# Designing a minibinder against a cyclic nucleotide-binding protein

Target, cyclic nucleotide-binding protein from a Rhodospirillaceae bacterium (possibly one domain of it): MEVRKLAVGEVVFTEGDPADNAFILKSGKVKITVQVKDETPRTLLTVGPGSIFGEMALIDDGPRTASVVVLEESEAMVISQTEFEARLKKSDPVIGLLLKIYTDRLREQTAQLAGLLS

Starting binder, a 67-residue minibinder: MDEDEEDDRELIELMISAMEERIEDGDPRYREELEEFLEALEEGGDPDFMLLMMLAFALYFRLIIRV

Predicted starting complex, target first:
Amino acid sequence: MEVRKLAVGEVVFTEGDPADNAFILKSGKVKITVQVKDETPRTLLTVGPGSIFGEMALIDDGPRTASVVVLEESEAMVISQTEFEARLKKSDPVIGLLLKIYTDRLREQTAQLAGLLS
Amino acid sequence: MDEDEEDDRELIELMISAMEERIEDGDPRYREELEEFLEALEEGGDPDFMLLMMLAFALYFRLIIRV
């Protein structure tokens, strides 16, 4: 896994983008935001060291579900799609099913928050 | 070499600490279930399995806080 340095204010990825990696935060702080209809982006949560983000797009091959913005100078481990698939292939297949089920539910919840299912 | 295994282990320990903090700060209705899940991950011992289950935990935790 590679280490990537992230500067304050950097947009690591944007909601709707295609994805080929995920991140585990080693130090610093980032916020996870979604676009709500006719509003400024809403912060869903902020996360610190030890948290993972960007993983949903790798699980279901969908677009990024949220934007990630750096709040404090940070370092993150990068998990490539190739590395993720290799690790998943070595694991119990039930784990892959659980990840997909949870990812589908989170995408649905995020879409409802954004007003896309109204 | 042992250095690559130590780097993975350090990352996993950091993630476990973050999960423990989230469990303590989270909804007490799910605390016991999440603690059992985390304990099972630590007993697994396989770094690849632990990483994947930590992803599952992170996703599940996000579902809970939105209810």

Nothing here was measured in a laboratory: the structures and the effects on binding are all computed predictions.

## Step 1: Met15 to Leu, Met53 to Ala

Met15 sits in the binder's first helix and Met53 in its third. The starting design has no reliably predicted placement on the target, so what either residue touches is unknown.

The double variant is predicted to look like a worse binder than the starting design, which stays the current lead. Its own placement is also unreliable. Ala53 gives up much of Met's greasy bulk, which may contribute, but the two substitutions are not separated.

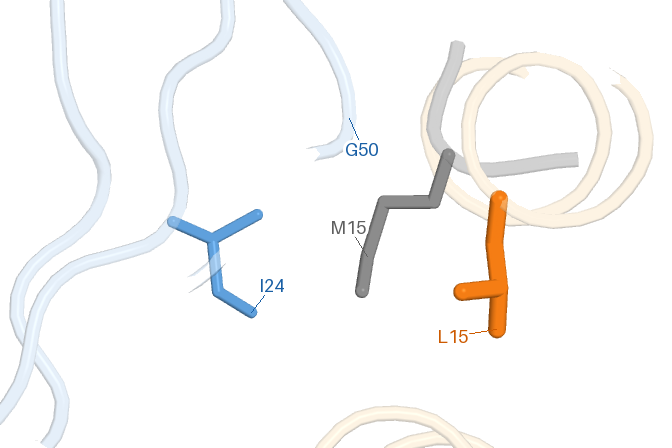
Close-up of Met15 to Leu, with the old side chain gray, the new one orange and target residues Ile24 and Gly50 blue. Throughout, dashed lines are the polar contacts of just the one model drawn; a bond that most other predictions lack is treated as absent in the text.

## Step 2: Leu11 to Asp, Ala18 to Thr, Arg62 to Ile

Leu11 and Ala18 lie in helix 1, Arg62 in helix 3. Their contacts in the current lead remain undefined.

With all three substitutions in place, target binding is predicted to be diminished, and the lead is unchanged. No trustworthy contacts emerge. Asp11 puts a negative charge where a greasy side chain was, a plausible but unisolated cause.

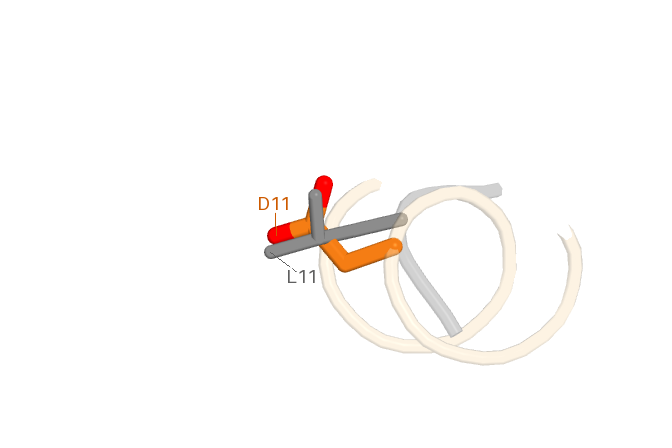
Close-up of Leu11 to Asp, the old binder laid onto the new pose, with no target residue close enough to be drawn.

## Step 3: Leu11 to Phe, Leu52 to Val, Leu55 to Phe

This step enlarges Leu11 in helix 1 and Leu55 in helix 3, and trims Leu52, also in helix 3. The old contacts are still unknown.

The modeled complex suggests that this trio loosens binding to the target compared with the current lead, which stays. The new placement is uncertain too, so the contacts cannot say which substitution matters.

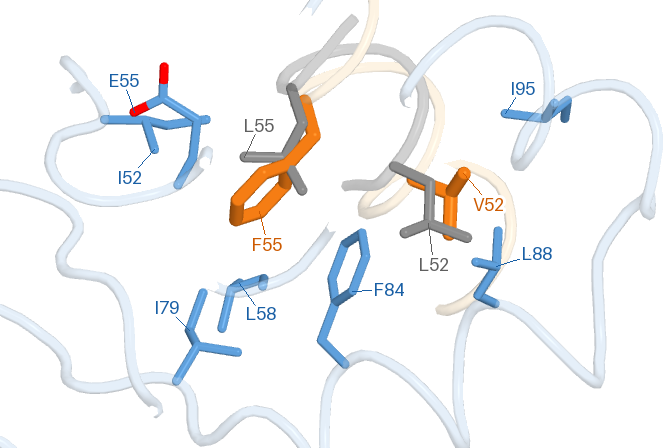
Close-up of Leu55 to Phe and Leu52 to Val, with target residues including Ile52, Glu55, Ile79, Phe84 and Leu88.

## Step 4: Leu11 to Asn, Leu52 to Tyr, Arg62 to Ser

The same helix 1 position changes again, alongside two in helix 3. No dependable contacts are available for the old residues.

The triple variant looks, by prediction, like a worse binder than the current lead, and none of it is kept. Its contacts are undefined as well. Asn11 is polar where Leu11 was greasy, which may hurt, though its partners could equally be responsible.

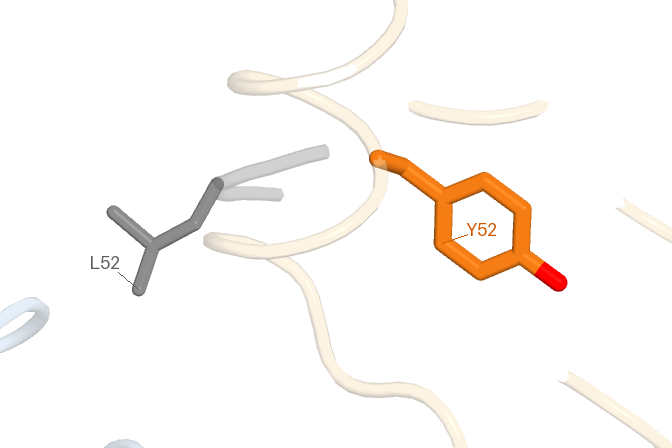
Close-up of Leu52 to Tyr, the old binder laid onto the new pose, with no target residue close enough to be drawn.

## Step 5: Ala56 to Arg, Leu59 to Met, Arg62 to Lys

All three positions are in helix 3, and what they touch in the current lead is not known.

Target binding is predicted to be diminished by this combination, so the lead stands. The model still offers no firm placement. Arg56 is far larger than Ala and charged, a possible source of trouble; Lys62 at least keeps Arg's positive charge.

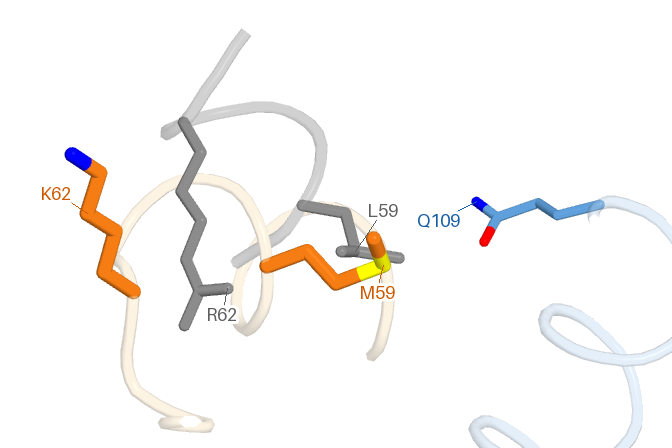
Close-up of Leu59 to Met and Arg62 to Lys, the old binder laid onto the new pose, with target residue Gln109.

## Step 6: Leu14 to Phe, Leu55 to Ile, Leu63 to Lys

Leu14 is in helix 1; Leu55 and Leu63 are in helix 3. Their old contacts cannot be read with confidence.

The modeled complex suggests that the three substitutions together loosen binding relative to the current lead, which is retained. New contacts are equally unclear. Lys63 swaps a greasy side chain for a charged one, perhaps part of the cause.

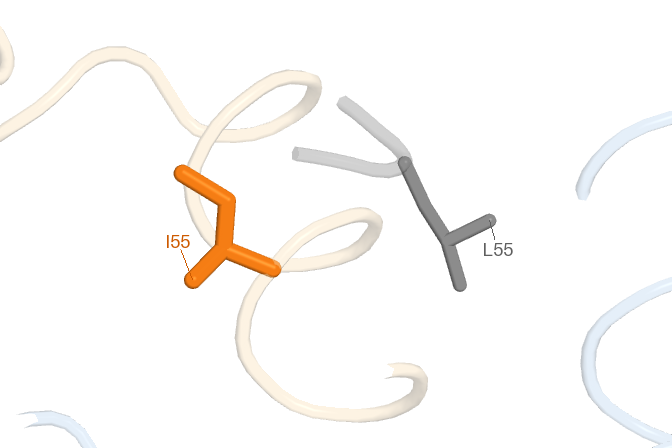
Close-up of Leu55 to Ile, the old binder laid onto the new pose, with no target residue close enough to be drawn.

## Step 7: Ala18 to Asn, Leu55 to Phe, Leu63 to Ile

Ala18 is in helix 1, Leu55 and Leu63 in helix 3. As before, the old residues have no dependable contacts.

This variant is predicted to look like a better binder than the current lead, and all three substitutions carry forward. The placement is now clear enough to read. Asn18 lies against the target's Pro49 and Gly50 and hydrogen-bonds to Ser51 and to the backbone of Pro49. Phe55 rests among Ile52, Glu55, Ile79 and Phe84. Ile63 meets Tyr102, Arg105 and Leu106, while its backbone hydrogen-bonds to Gln109.

Phe55's broad aromatic surface probably suits its largely greasy surroundings. It was also present in step 3's weaker combination, however, so it is not sufficient by itself.

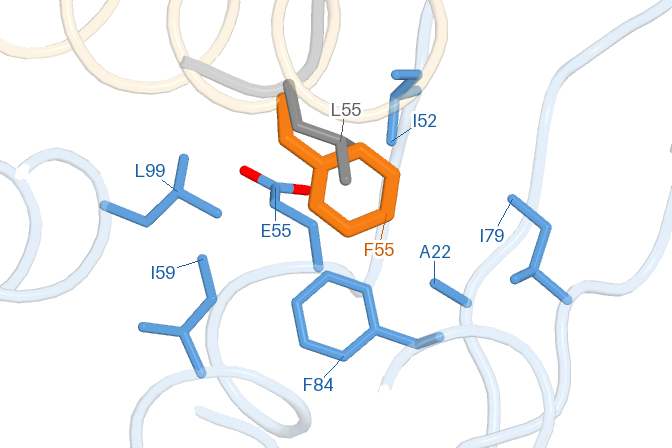
Close-up of Leu55 to Phe, with target residues including Ile52, Glu55, Ile79 and Phe84.

## Step 8: Ala40 to Met, Asp46 to Asn, Asp48 to Ser

Ala40, in helix 2, and Asp46, in a loop, have no lasting target contact. Asp48, in helix 3, sits against Arg87 and forms salt bridges with Arg87 and Lys90.

With these substitutions, target binding is predicted to be enhanced, and all three join the lead. Met40 still touches nothing steadily. Asn46 grazes Lys90 and Ser91, and Ser48 lies against Arg87 and Lys90 without the salt bridges. Elsewhere, Phe49's backbone gains a hydrogen bond to Ser91 and Leu52 reaches Leu99, while Arg62 loses its salt bridge with Glu55. This mixed exchange does not clearly explain the gain.

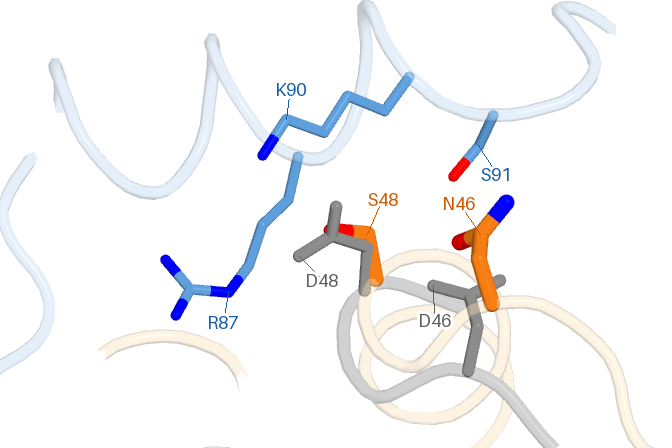
Close-up of Asp48 to Ser and Asp46 to Asn, with target residues Arg87, Lys90 and Ser91.

## Step 9: Leu14 to Met, Phe55 to Gly, Leu59 to Asn

Leu14 lies against the target's Lys26, Pro49 and Gly50. Phe55 keeps its place among Ile52, Glu55, Ile79 and Phe84, and Leu59 covers Glu55, Met56, Leu99 and Tyr102.

The modeled complex suggests that this trio loosens binding greatly, and the current lead stays. The variant's placement is no longer reliable. Gly55 has no side chain to replace the aromatic ring, a likely but unisolated contributor.

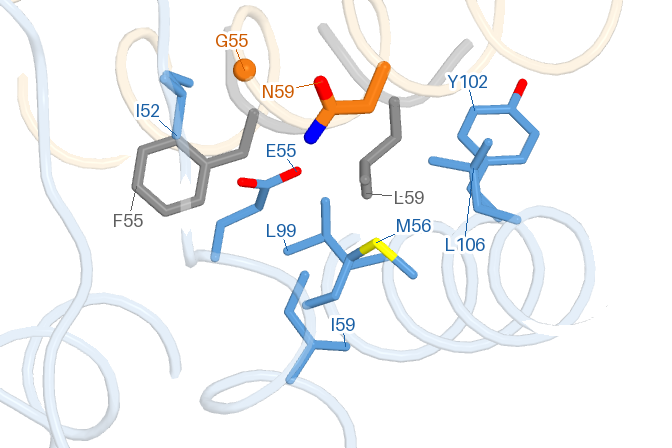
Close-up of Leu59 to Asn and Phe55 to Gly, the variant laid onto the earlier pose, with target residues including Ile52, Glu55, Met56 and Tyr102.

## Step 10: Phe37 to Leu, Phe55 to Met, Arg62 to Pro

Phe37, in helix 2, only brushes Tyr102. Phe55 holds the contacts just described, and Arg62 lies against Leu106.

The triple variant is predicted to look like a much worse binder than the current lead, which is kept. Its contacts cannot be trusted. Proline generally disrupts helices, so Pro62 is a reasonable suspect, although Met55 also removes an aromatic ring.

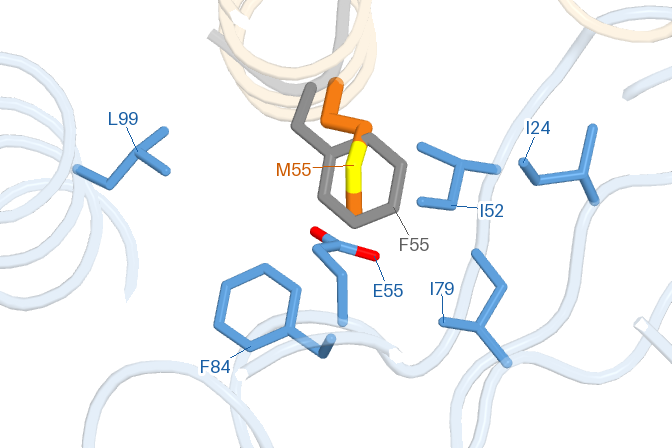
Close-up of Phe55 to Met, with target residues including Ile24, Ile52, Glu55, Ile79 and Phe84.

## Step 11: Asn46 to Arg, Leu52 to Phe

Asn46 grazes Lys90 and Ser91. Leu52, in helix 3, nestles among Phe84, Arg87, Leu88, Ile95 and Leu99.

Target binding is predicted to be strongly diminished, and neither substitution is kept. The model loses a dependable placement. Arg46 would bring positive charge near the target's Lys90, which may be unfavorable; Phe52's extra size is not tested separately.

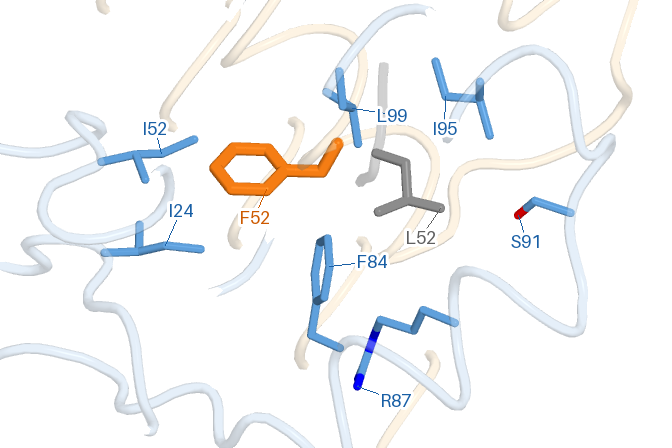
Close-up of Leu52 to Phe, the variant laid onto the earlier pose, with target residues including Phe84, Arg87, Ile95 and Leu99.

## Step 12: Leu14 to Ile, Leu52 to Ile, Leu59 to Pro

All three leucines have target contacts: Leu14 with Lys26, Pro49 and Gly50; Leu52 with the Phe84 to Leu99 region; Leu59 with Glu55, Met56, Leu99 and Tyr102.

The modeled complex suggests a large loosening of binding versus the current lead, which remains. No new contacts can be assigned. Pro59 probably disturbs helix 3, but the two isoleucines may contribute.

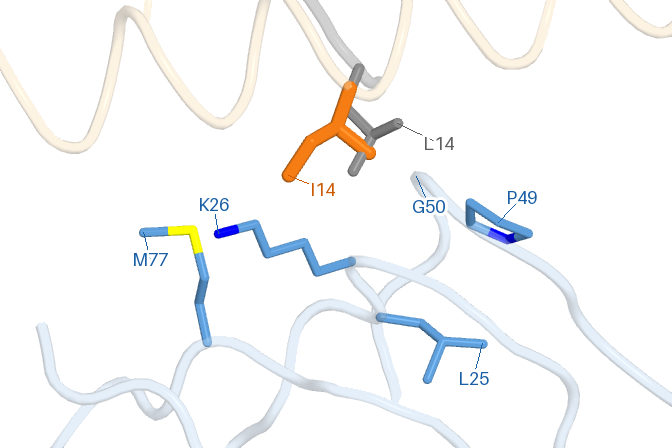
Close-up of Leu14 to Ile, with target residues including Lys26, Pro49 and Gly50.

## Step 13: Leu11 to Arg, Tyr60 to Phe

Leu11 rests against Met1, Ile24 and Met77 of the target. Tyr60, in helix 3, sits against Tyr102.

The pair is predicted to look like a far worse binder than the current lead, so neither is adopted. The new placement is unreliable. Arg11 brings charge to a greasy patch, the likelier problem, since Phe60 loses only a hydroxyl group.

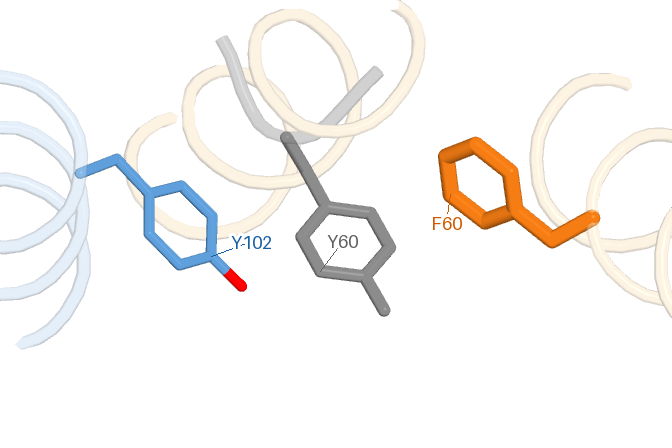
Close-up of Tyr60 to Phe, the variant laid onto the earlier pose, with target residue Tyr102.

## Step 14: Phe37 to Glu, Arg66 to Thr

Both positions are marginal: Phe37 brushes Tyr102, and Arg66, in the loop near the end of the chain, brushes Gln109.

Target binding is predicted to be diminished, and the lead is unchanged. Glu37 and Thr66 have no lasting contacts. Ser48 also loses Arg87, Leu52 loses Leu99, and Phe49's backbone loses its hydrogen bond to Ser91. These losses fit the decline without showing which substitution causes it.

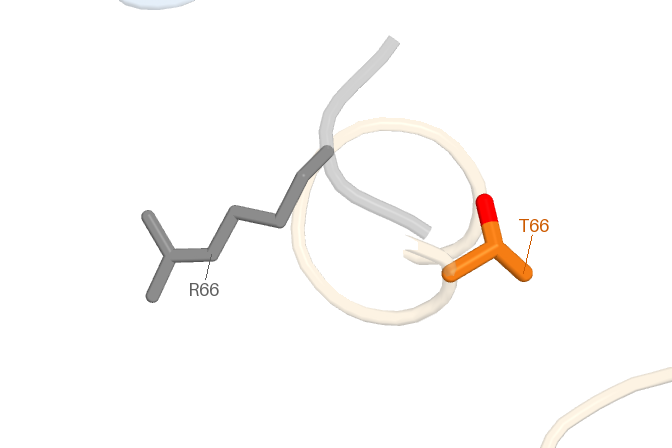
Close-up of Arg66 to Thr, the old binder laid onto the new pose, with no target residue close enough to be drawn.

## Step 15: Phe49 to Leu, Ala58 to Tyr

Both residues are in helix 3. Phe49's backbone hydrogen-bonds to Ser91, and Ala58 lightly meets Ile52.

The modeled complex suggests that the pair loosens binding, leaving the current lead in place. Leu49 turns to Ile95, while Tyr58 lies against Ile52 and hydrogen-bonds to its backbone. Asp7 reaches Met77 and Arg62 regains its salt bridge with Glu55, but Met15 loses Ile24, Leu52 loses Leu99 and Met53 loses Ile95. The contacts do not settle why the balance is unfavorable.

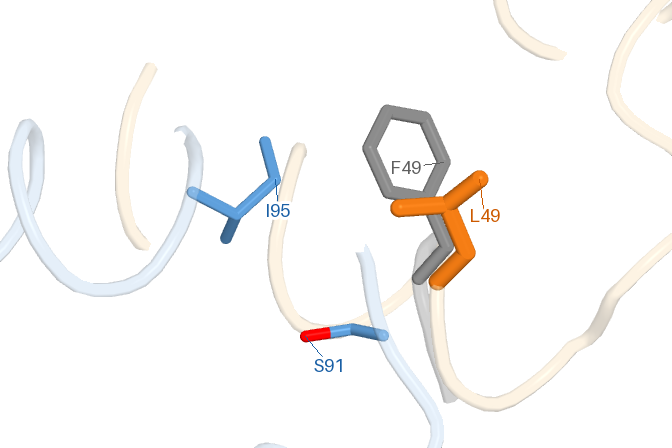
Close-up of Phe49 to Leu, with target residues Ser91 and Ile95.

## Step 16: Leu11 to Arg, Ser48 to Lys, Arg66 to Lys

Leu11 touches Met1, Ile24 and Met77; Ser48 lies against Arg87 and Lys90; Arg66 brushes Gln109.

This variant is predicted to look like a far worse binder than the current lead, which stays. Its contacts are undefined. Lys48 would add positive charge beside two positive target residues, a likely penalty, though Arg11 is present as well.

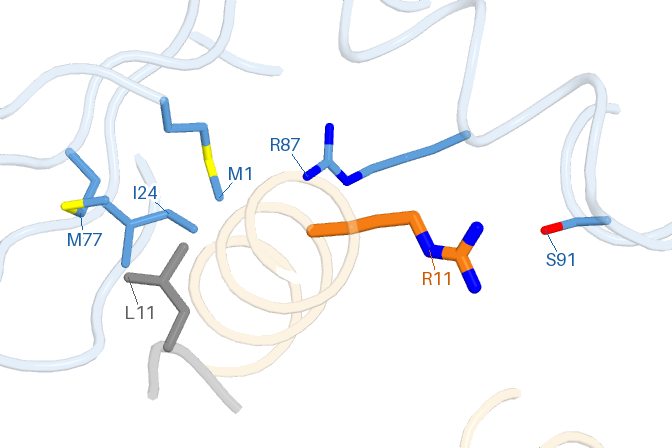
Close-up of Leu11 to Arg, the variant laid onto the earlier pose, with target residues including Met1, Ile24 and Met77.

## Step 17: Phe49 to Glu, Phe61 to Trp

Phe49 contributes its backbone hydrogen bond to Ser91. Phe61, also in helix 3, has no steady target contact.

Target binding is predicted to be enhanced, and both substitutions enter the lead. Glu49 lies against Ser91 and Ile95, and its side chain hydrogen-bonds to the backbone of Asp92. Trp61 reaches Leu45. The polar bond and the larger aromatic surface may both help; their shares are unknown.

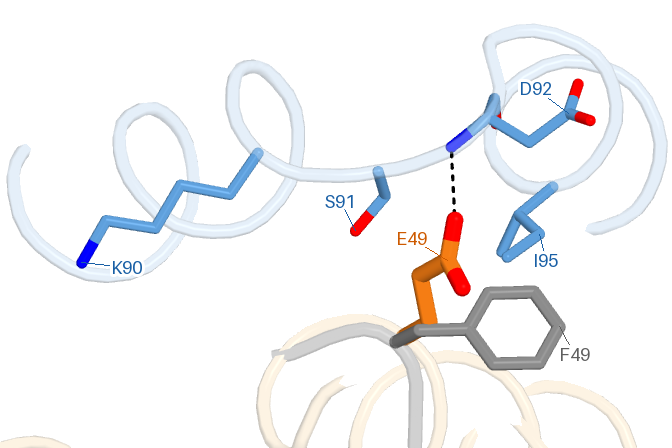
Close-up of Phe49 to Glu, with target residues Lys90, Ser91, Asp92 and Ile95.

## Step 18: Leu14 to Gln, Met15 to Leu, Ala58 to Ser

In helix 1, Leu14 covers Lys26, Pro49 and Gly50, and Met15 covers Ile24, Gly50 and Ile52. Ala58, in helix 3, sits against Ile52.

The modeled complex suggests that the trio tightens binding, so all three are carried forward. Gln14 merely grazes Lys26, Leu15 keeps Ile24 and Gly50, and Ser58 keeps Ile52. Leu11 loses Ile24 and Met77, and Asn18 loses its bond to Pro49's backbone. With more contacts lost than gained, the contacts do not explain the improvement.

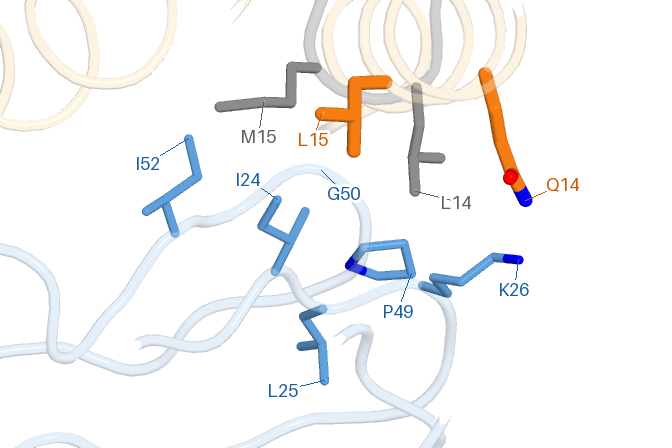
Close-up of Met15 to Leu and Leu14 to Gln, with target residues including Ile24, Lys26, Pro49 and Gly50.

## The final design

The last lead is the best design overall, predicted to be far better than the start, with a confidently modeled interface.

Final binder: MDEDEEDDRELIEQLISNMEERIEDGDPRYREELEEFLEMLEEGGNPSEMLLMMFAFSLYWRIIIRV

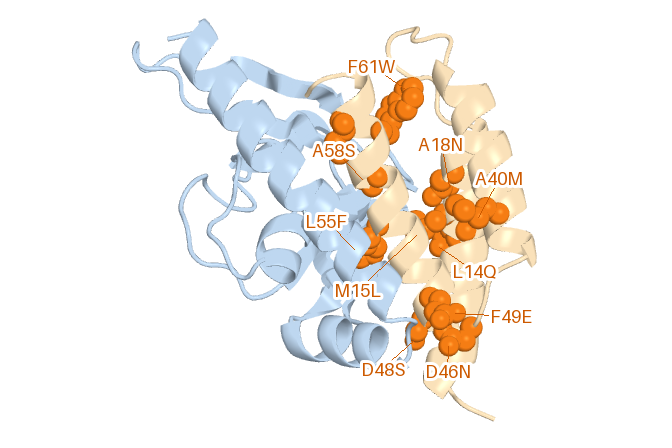
The whole final complex, target pale blue and binder pale orange, with side chains that differ from the start as orange spheres.

## What this target wants from a binder

The predictions favor a third helix with a greasy face. Phe55 sits among Ile24, Ile52, Glu55, Ile79 and Phe84; Gly, Met and Ile at this position appear only in weaker combinations. Leu52 and Leu59 extend the packing, and every replacement tried at either accompanies a decline. Ile63 suits the area around Tyr102, Arg105 and Leu106, whereas Lys63 appears in a weaker set.

On helix 1, the predictions favor greasy residues at 11 and 15. Leu11 is best left alone: Asp, Asn, Arg and even Phe all accompany declines. Leu15 appears in both a weaker and a stronger set, so its own value is uncertain. Position 14 tolerates Gln, and Asn18 suits the Pro49 to Ser51 loop.

Near Arg87 to Asp92, small polar or acidic side chains look suitable: Asn46, Ser48 and Glu49. Asp2 and Asp8 form modeled salt bridges with Lys90 and Arg87, though neither was varied. Added positive charge at 46 or 48 is best avoided, as are proline and glycine within helix 3. Because every step combines substitutions, these remain predicted preferences, not isolated effects.